Engineer: How does a nanobody grip a mostly helical surface where acidic side chains surround hydrophobic ones? The target is a HicB family antitoxin from a type II toxin-antitoxin system in Psychrobacter.

Target: MSNLYPAKFEECFTEVEHSIGPDYHISDGFVVTFRDVPEANTQGDTFIEAAEMAQDALQTAMEFYDEDNKPRPKPSAAIHGDVMIDINSEVQSD

Starting nanobody: QVQLVESGGGLVQAGGSLRLSCAASGYTISSFNMGWYRQAPGKERELVAGINRYGGFTYYADSVKGRFTISRDNAKNTVYLQMNSLKPEDTAVYYCAARERYGGGYDYWGQGTQVTVSS

Computed backbone of the complex, before any changes:
Amino acid sequence: MSNLYPAKFEECFTEVEHSIGPDYHISDGFVVTFRDVPEANTQGDTFIEAAEMAQDALQTAMEFYDEDNKPRPKPSAAIHGDVMIDINSEVQSD
Amino acid sequence: QVQLVESGGGLVQAGGSLRLSCAASGYTISSFNMGWYRQAPGKERELVAGINRYGGFTYYADSVKGRFTISRDNAKNTVYLQMNSLKPEDTAVYYCAARERYGGGYDYWGQGTQVTVSS
């Protein structure tokens, strides 16, 4: 069974009004979605944090599918721009 | 050391509502994925609902979707299960469970609270 799921990372921006010079945008983190597991949405303040949160959400979803005696959703083929998330890596917060 | 205590169970007529609470002590629930399970006599324990440690992901068994809502309140160190439109088939002992580490199974279980739904 494949352990890699394609994820779409979308960077979010907040507009900052600037009294000197033009307004600009600052990064407001990332939203991560999985087309194969649409309920496993997540976000994080940085790319790395968002990836960790997405892995946690994906792992949690798979565990609940198993505990509910349901087949896990199968990963679709990656498309250009996808980030592959591995459910078998242990999520650590030490 | 770590304890989970369920409350809010009881006898209710079909179509009624109950709200279960799972209060934790000896740790903060903010680092745990939480789940509600139930076990009817003569049946295996089954997953009812789950919520990840961050609160953004929830899971529901098909038999309870649209009727039950799991939530968590980390400030009160408590997880809830709002049960609406109850059916006799929902009669069971309901257990709260906490899992700290992915892939290791649930680490802690409560003692359970009885829910009985009469027709």

Analyst: Every structure and effect here comes from computational prediction, not measurement. Numbering is sequential along each chain, with no antibody scheme. Each step mutates the baseline, the best binder so far.

Engineer: In CDR2, R53 forms a salt bridge with target D56. Is R to N at position 53 expected to increase affinity?

Analyst: No, a decrease is expected. No reliable pose emerges, but losing the charge pair is a plausible cause.

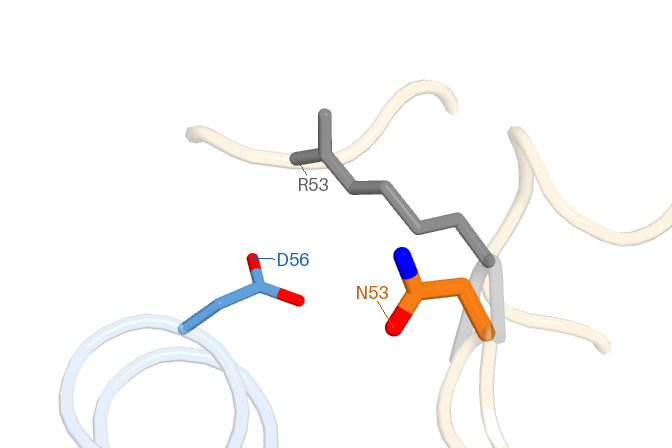
R to N at position 53, with the old side chain gray, the new orange and target D56 blue. In every panel, a dashed line is a polar contact in that particular model; a bond that most other predictions lack is treated as absent in the text.

Engineer: Neighboring Y54 rests against target M53 and D56. Say what Y to F at position 54 does to the interaction.

Analyst: Nothing notable; it is predicted to hold. Phenylalanine keeps both contacts, suggesting the hydroxyl is dispensable. The baseline retains tyrosine.

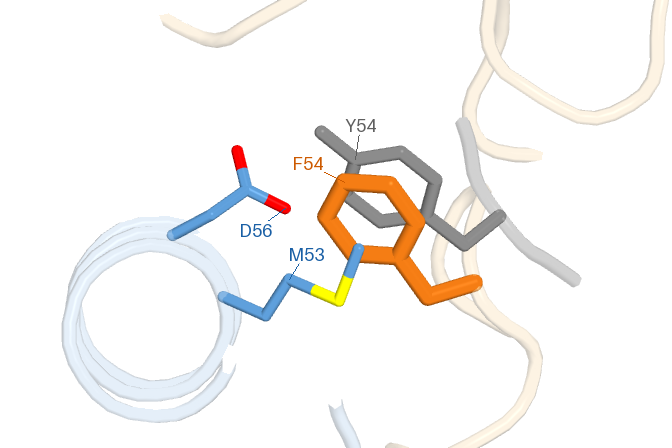
Y to F at position 54, beside target M53 and D56.

Engineer: In CDR1, N33 hydrogen-bonds to target T60; CDR2's G50 grazes target F64; CDR3's Y102 lies against target Q59 and E63. Should I expect N to G at 33, G to D at 50 and Y to F at 102 to boost binding?

Analyst: No, expect a steep decline. The binder's placement becomes uncertain, and no single mutation can be blamed.

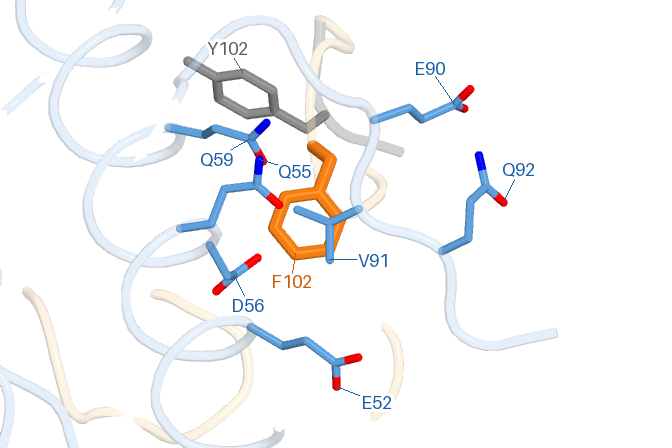
Y to F at position 102, overlaid on the earlier pose near target Q55, D56 and Q59.

Engineer: Y54 meets target M53 and D56, while CDR2's F57 covers target E39, T60, A61 and F64. Do Y to V at 54 and F to L at 57 make the binder stick better?

Analyst: No, predicted binding is much worse, with no dependable pose. Removing both rings may cost too much packing.

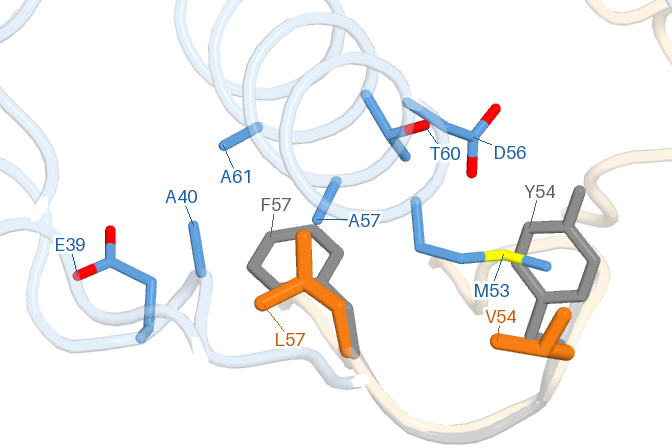
Y to V at 54 and F to L at 57, overlaid on the earlier pose near target E39, M53 and T60.

Engineer: CDR2's Y59 lies along target F64, Y65 and D68, hydrogen-bonding to the last. Evaluate Y to F at position 59: better, worse or equivalent?

Analyst: A worse binder is predicted. Its pose is unresolved, but phenylalanine lacks the hydroxyl that probably secures target D68.

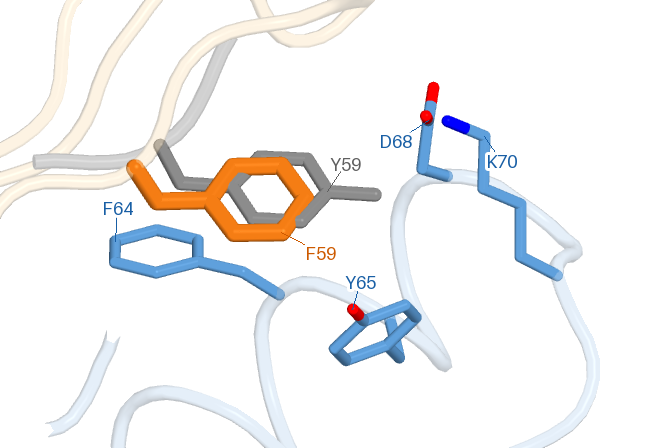
Y to F at position 59, near target F64, Y65 and D68.

Engineer: Binder G56 has no steady partner, and F57 covers target E39, T60, A61 and F64. Do G to S at 56 and F to L at 57 make the association less stable?

Analyst: No, the modelled association becomes far more stable, and both enter the baseline. S56 hydrogen-bonds to target T42, on a strand, while L57 nestles among target E39, A40, A57, A61 and F64. The added bond, the reshaped packing or both could be responsible.

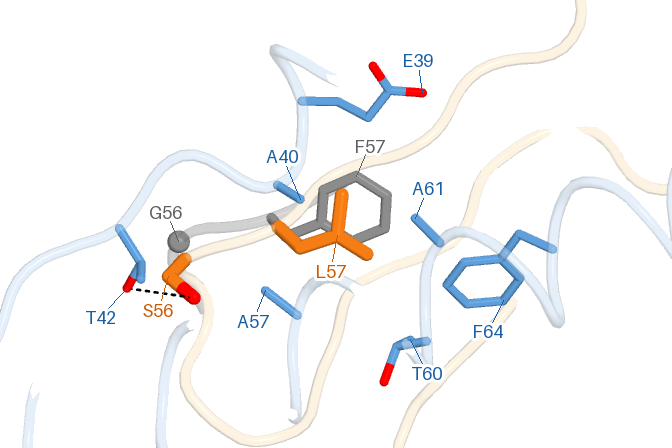
G to S at 56 and F to L at 57, near target A40, T42 and F64.

Engineer: CDR1's T28 and CDR3's R101 lack steady contacts; Y102 now leans on target Q59. Are T to S at 28, R to K at 101 and Y to N at 102 expected to increase affinity?

Analyst: Yes, an increase is expected, and all three carry forward. K101 hydrogen-bonds to target Q59, S28 and N102 have no lasting contacts, and binder N33 loses its packing against target T60. Lysine may help, but its contribution is not isolated.

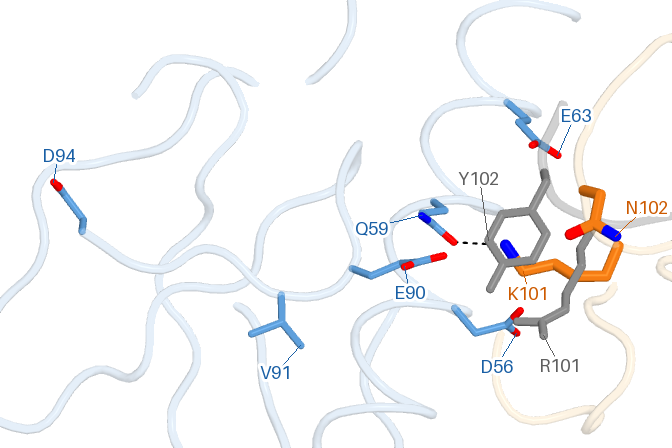
R to K at 101 and Y to N at 102, near target D56, Q59 and E63.

Engineer: Y54 still rests on target M53 and D56. What does Y to A at position 54 do to the interaction?

Analyst: It greatly loosens the predicted interaction. Alanine only brushes target M53. Since phenylalanine is tolerated, the ring's broad surface seems to be what matters.

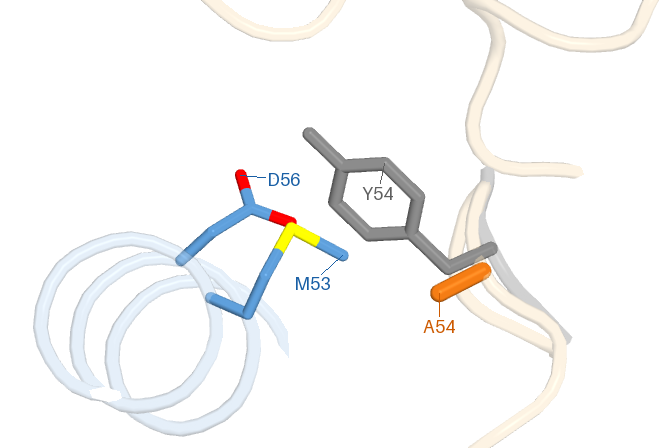
Y to A at position 54, beside target M53 and D56.

Engineer: L57 sits among target E39, A40, A57, A61 and F64, and CDR3's R99 pairs with target E67. Should I expect a boost from L to E at 57 and R to N at 99?

Analyst: No, expect a large decline, without a trustworthy pose. Putting an acid in a largely nonpolar pocket and removing a salt bridge could each hurt.

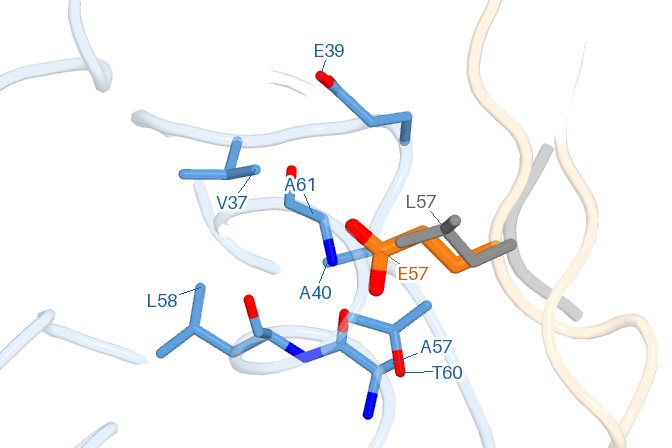
L to E at position 57, overlaid on the earlier pose near target E39, A57 and A61.

Engineer: N33 skims target T60 and E63; CDR3's G103 has no stable contact. Do N to K at 33 and G to P at 103 improve binding?

Analyst: No, computed binding is far worse, and no convincing pose remains. Lysine might crowd the interface, or proline might distort the loop.

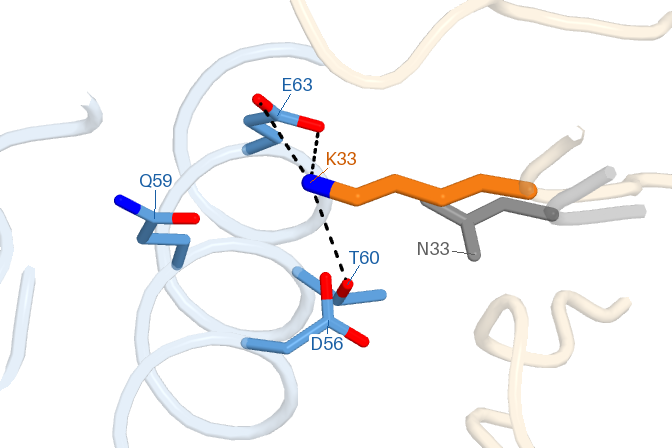
N to K at position 33, near target T60 and E63.

Engineer: G50 just reaches target F64. Evaluate G to T at position 50: better, worse or equivalent?

Analyst: A much worse binder is predicted. Its placement is unclear, but there may be no room for a branched side chain here.

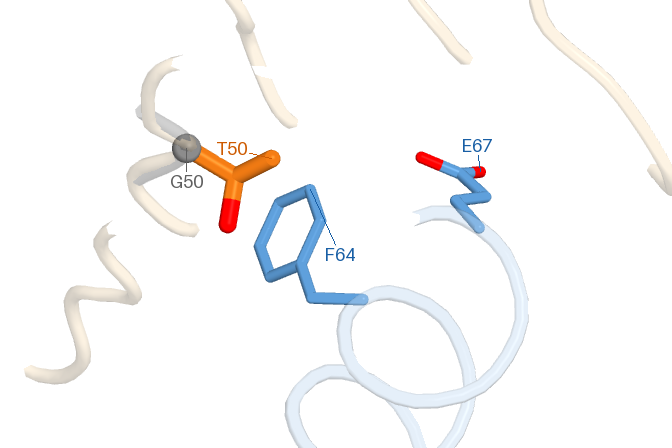
G to T at position 50, overlaid on the earlier pose near target F64 and E67.

Engineer: In this baseline, S56 only brushes target E39, N41, T42 and A57. Does S to G at position 56 make the association less stable?

Analyst: Yes, far less stable in the prediction, with no settled pose. Serine therefore seems important alongside binder L57. Its light contacts hardly explain so large an effect; glycine may leave the loop too flexible.

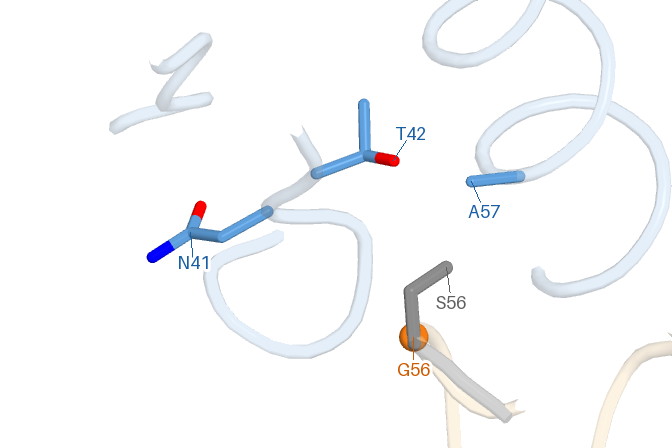
S to G at position 56, overlaid on the earlier pose near target N41, T42 and A57.

Engineer: N33 still skims target T60 and E63. Is N to S at position 33 expected to increase affinity?

Analyst: Yes, an increase is expected, and S33 joins the baseline. It merely grazes target T60, but binder N52 gains a hydrogen bond to target D56, and binder R53 packs against that same aspartate. L57 loses its packing with target A40. The smaller residue may let CDR2 settle more favorably.

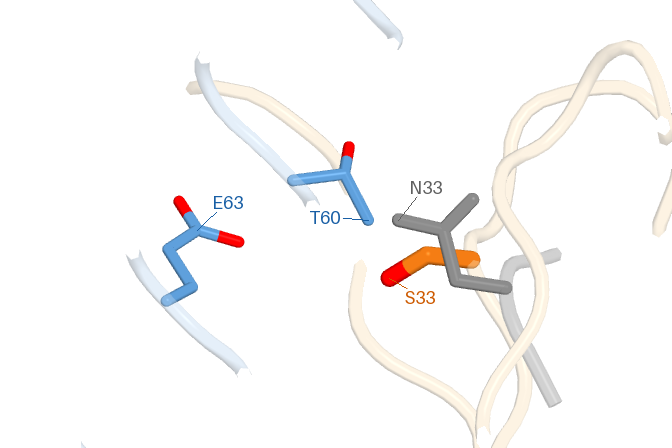
N to S at position 33, near target T60 and E63.

Engineer: L57 now contacts target E39, A57, T60, A61 and F64. Say what L to Y at position 57 does.

Analyst: It loosens the modelled interaction. Tyrosine picks up target A40 but loses target F64, suggesting that leucine fits this pocket better.

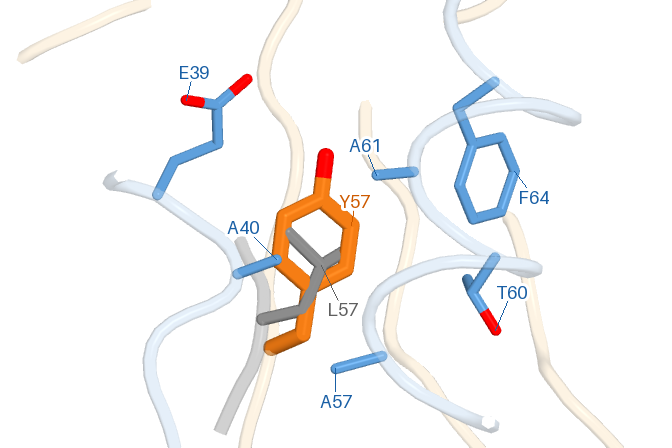
L to Y at position 57, among target A40, A61 and F64.

Engineer: G50 grazes target F64, while N52 bonds to target D56 and rests on target T60. Should I expect G to R at 50 and N to G at 52 to boost binding?

Analyst: No, expect a sharp decline. With no credible pose, crowding by arginine and loss of asparagine's hydrogen bond both remain possible causes.

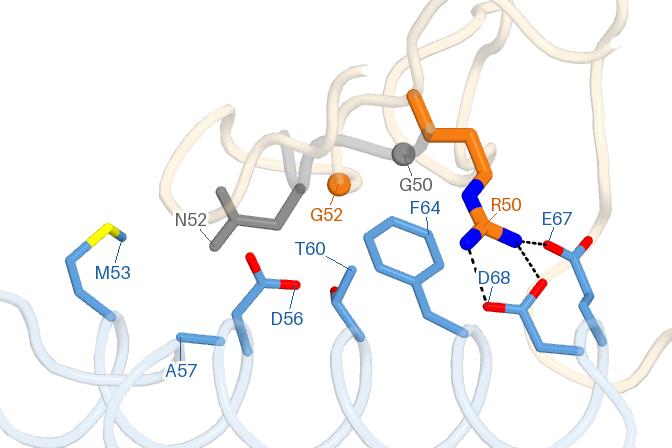
G to R at 50 and N to G at 52, near target D56, T60 and F64.

Engineer: Y59 contacts target F64, Y65 and D68; K101 now hydrogen-bonds to target Q55 and forms a salt bridge with target D56. Do Y to I at 59 and K to H at 101 make the binder stick better?

Analyst: No, predicted binding is much worse, and the pose is uncertain. Losing tyrosine's ring and hydroxyl, lysine's dependable charge, or both may explain it.

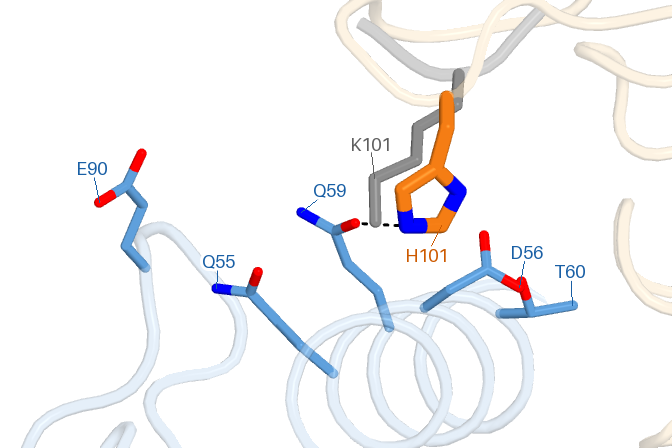
K to H at position 101, near target Q55, D56 and Q59.

Engineer: S56 hydrogen-bonds to target T42, and R99 pairs with target E63 and E67. Evaluate S to D at 56 with R to Q at 99: better, worse or equivalent?

Analyst: A far worse binder is predicted, with no reliable placement. Both mutations make the binder more negative, which probably suits this acidic surface poorly.

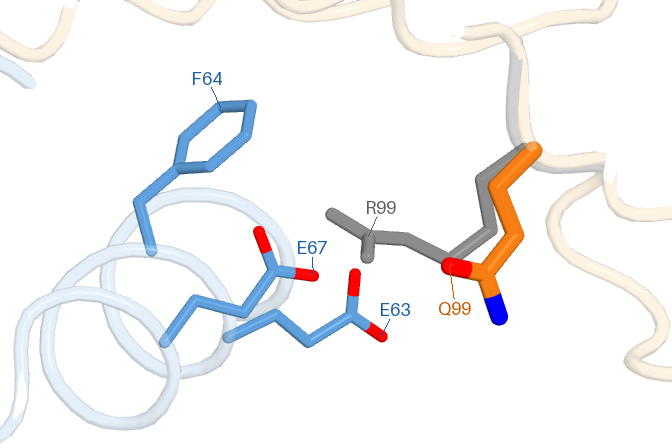
R to Q at position 99, overlaid on the earlier pose near target E63, F64 and E67.

Engineer: Which design comes out best?

Analyst: The baseline carrying S28, S33, S56, L57, K101 and N102. It has a confidently modelled interface and is predicted to bind far better than the start.

Its sequence: QVQLVESGGGLVQAGGSLRLSCAASGYSISSFSMGWYRQAPGKERELVAGINRYGSLTYYADSVKGRFTISRDNAKNTVYLQMNSLKPEDTAVYYCAAREKNGGGYDYWGQGTQVTVSS

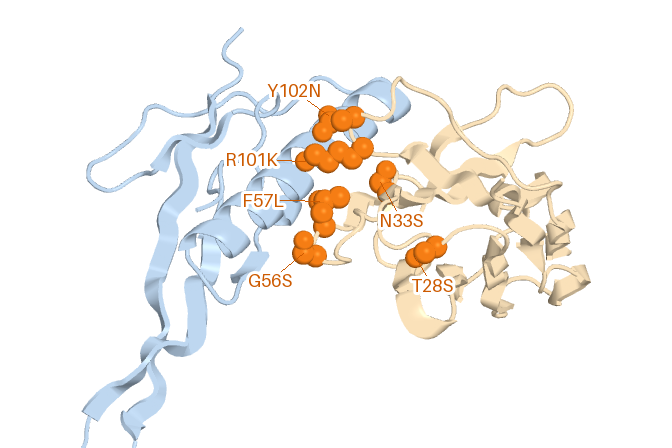
The final complex, with the target pale blue, the binder pale orange and side chains that differ from the start as orange spheres.

Engineer: What does this target want from a binder?

Analyst: The predictions favor an interface centered on CDR2: an aromatic ring at 54 against target M53 and D56, serine at 56 near target T42 together with leucine at 57 against target A57, A61 and F64, and tyrosine at 59 bonding to target D68. Small residues suit the nearby positions, with serine at 33 and glycine at 50.

Around that core they favor complementary charge, most directly R53 against target D56. Binder N52 and K101 also engage that aspartate, and R99 pairs with target E63 and E67, though these three change only alongside other mutations. Framework Y37, L47 and D62 meet target E67, F64 and K70 respectively, and remain untested.

The predictions argue against removing the ring at 54 or the hydroxyl at 59, restoring glycine at 56, placing tyrosine at 57 or enlarging position 50. Less certainly, they also disfavor acids at 50, 56 and 57.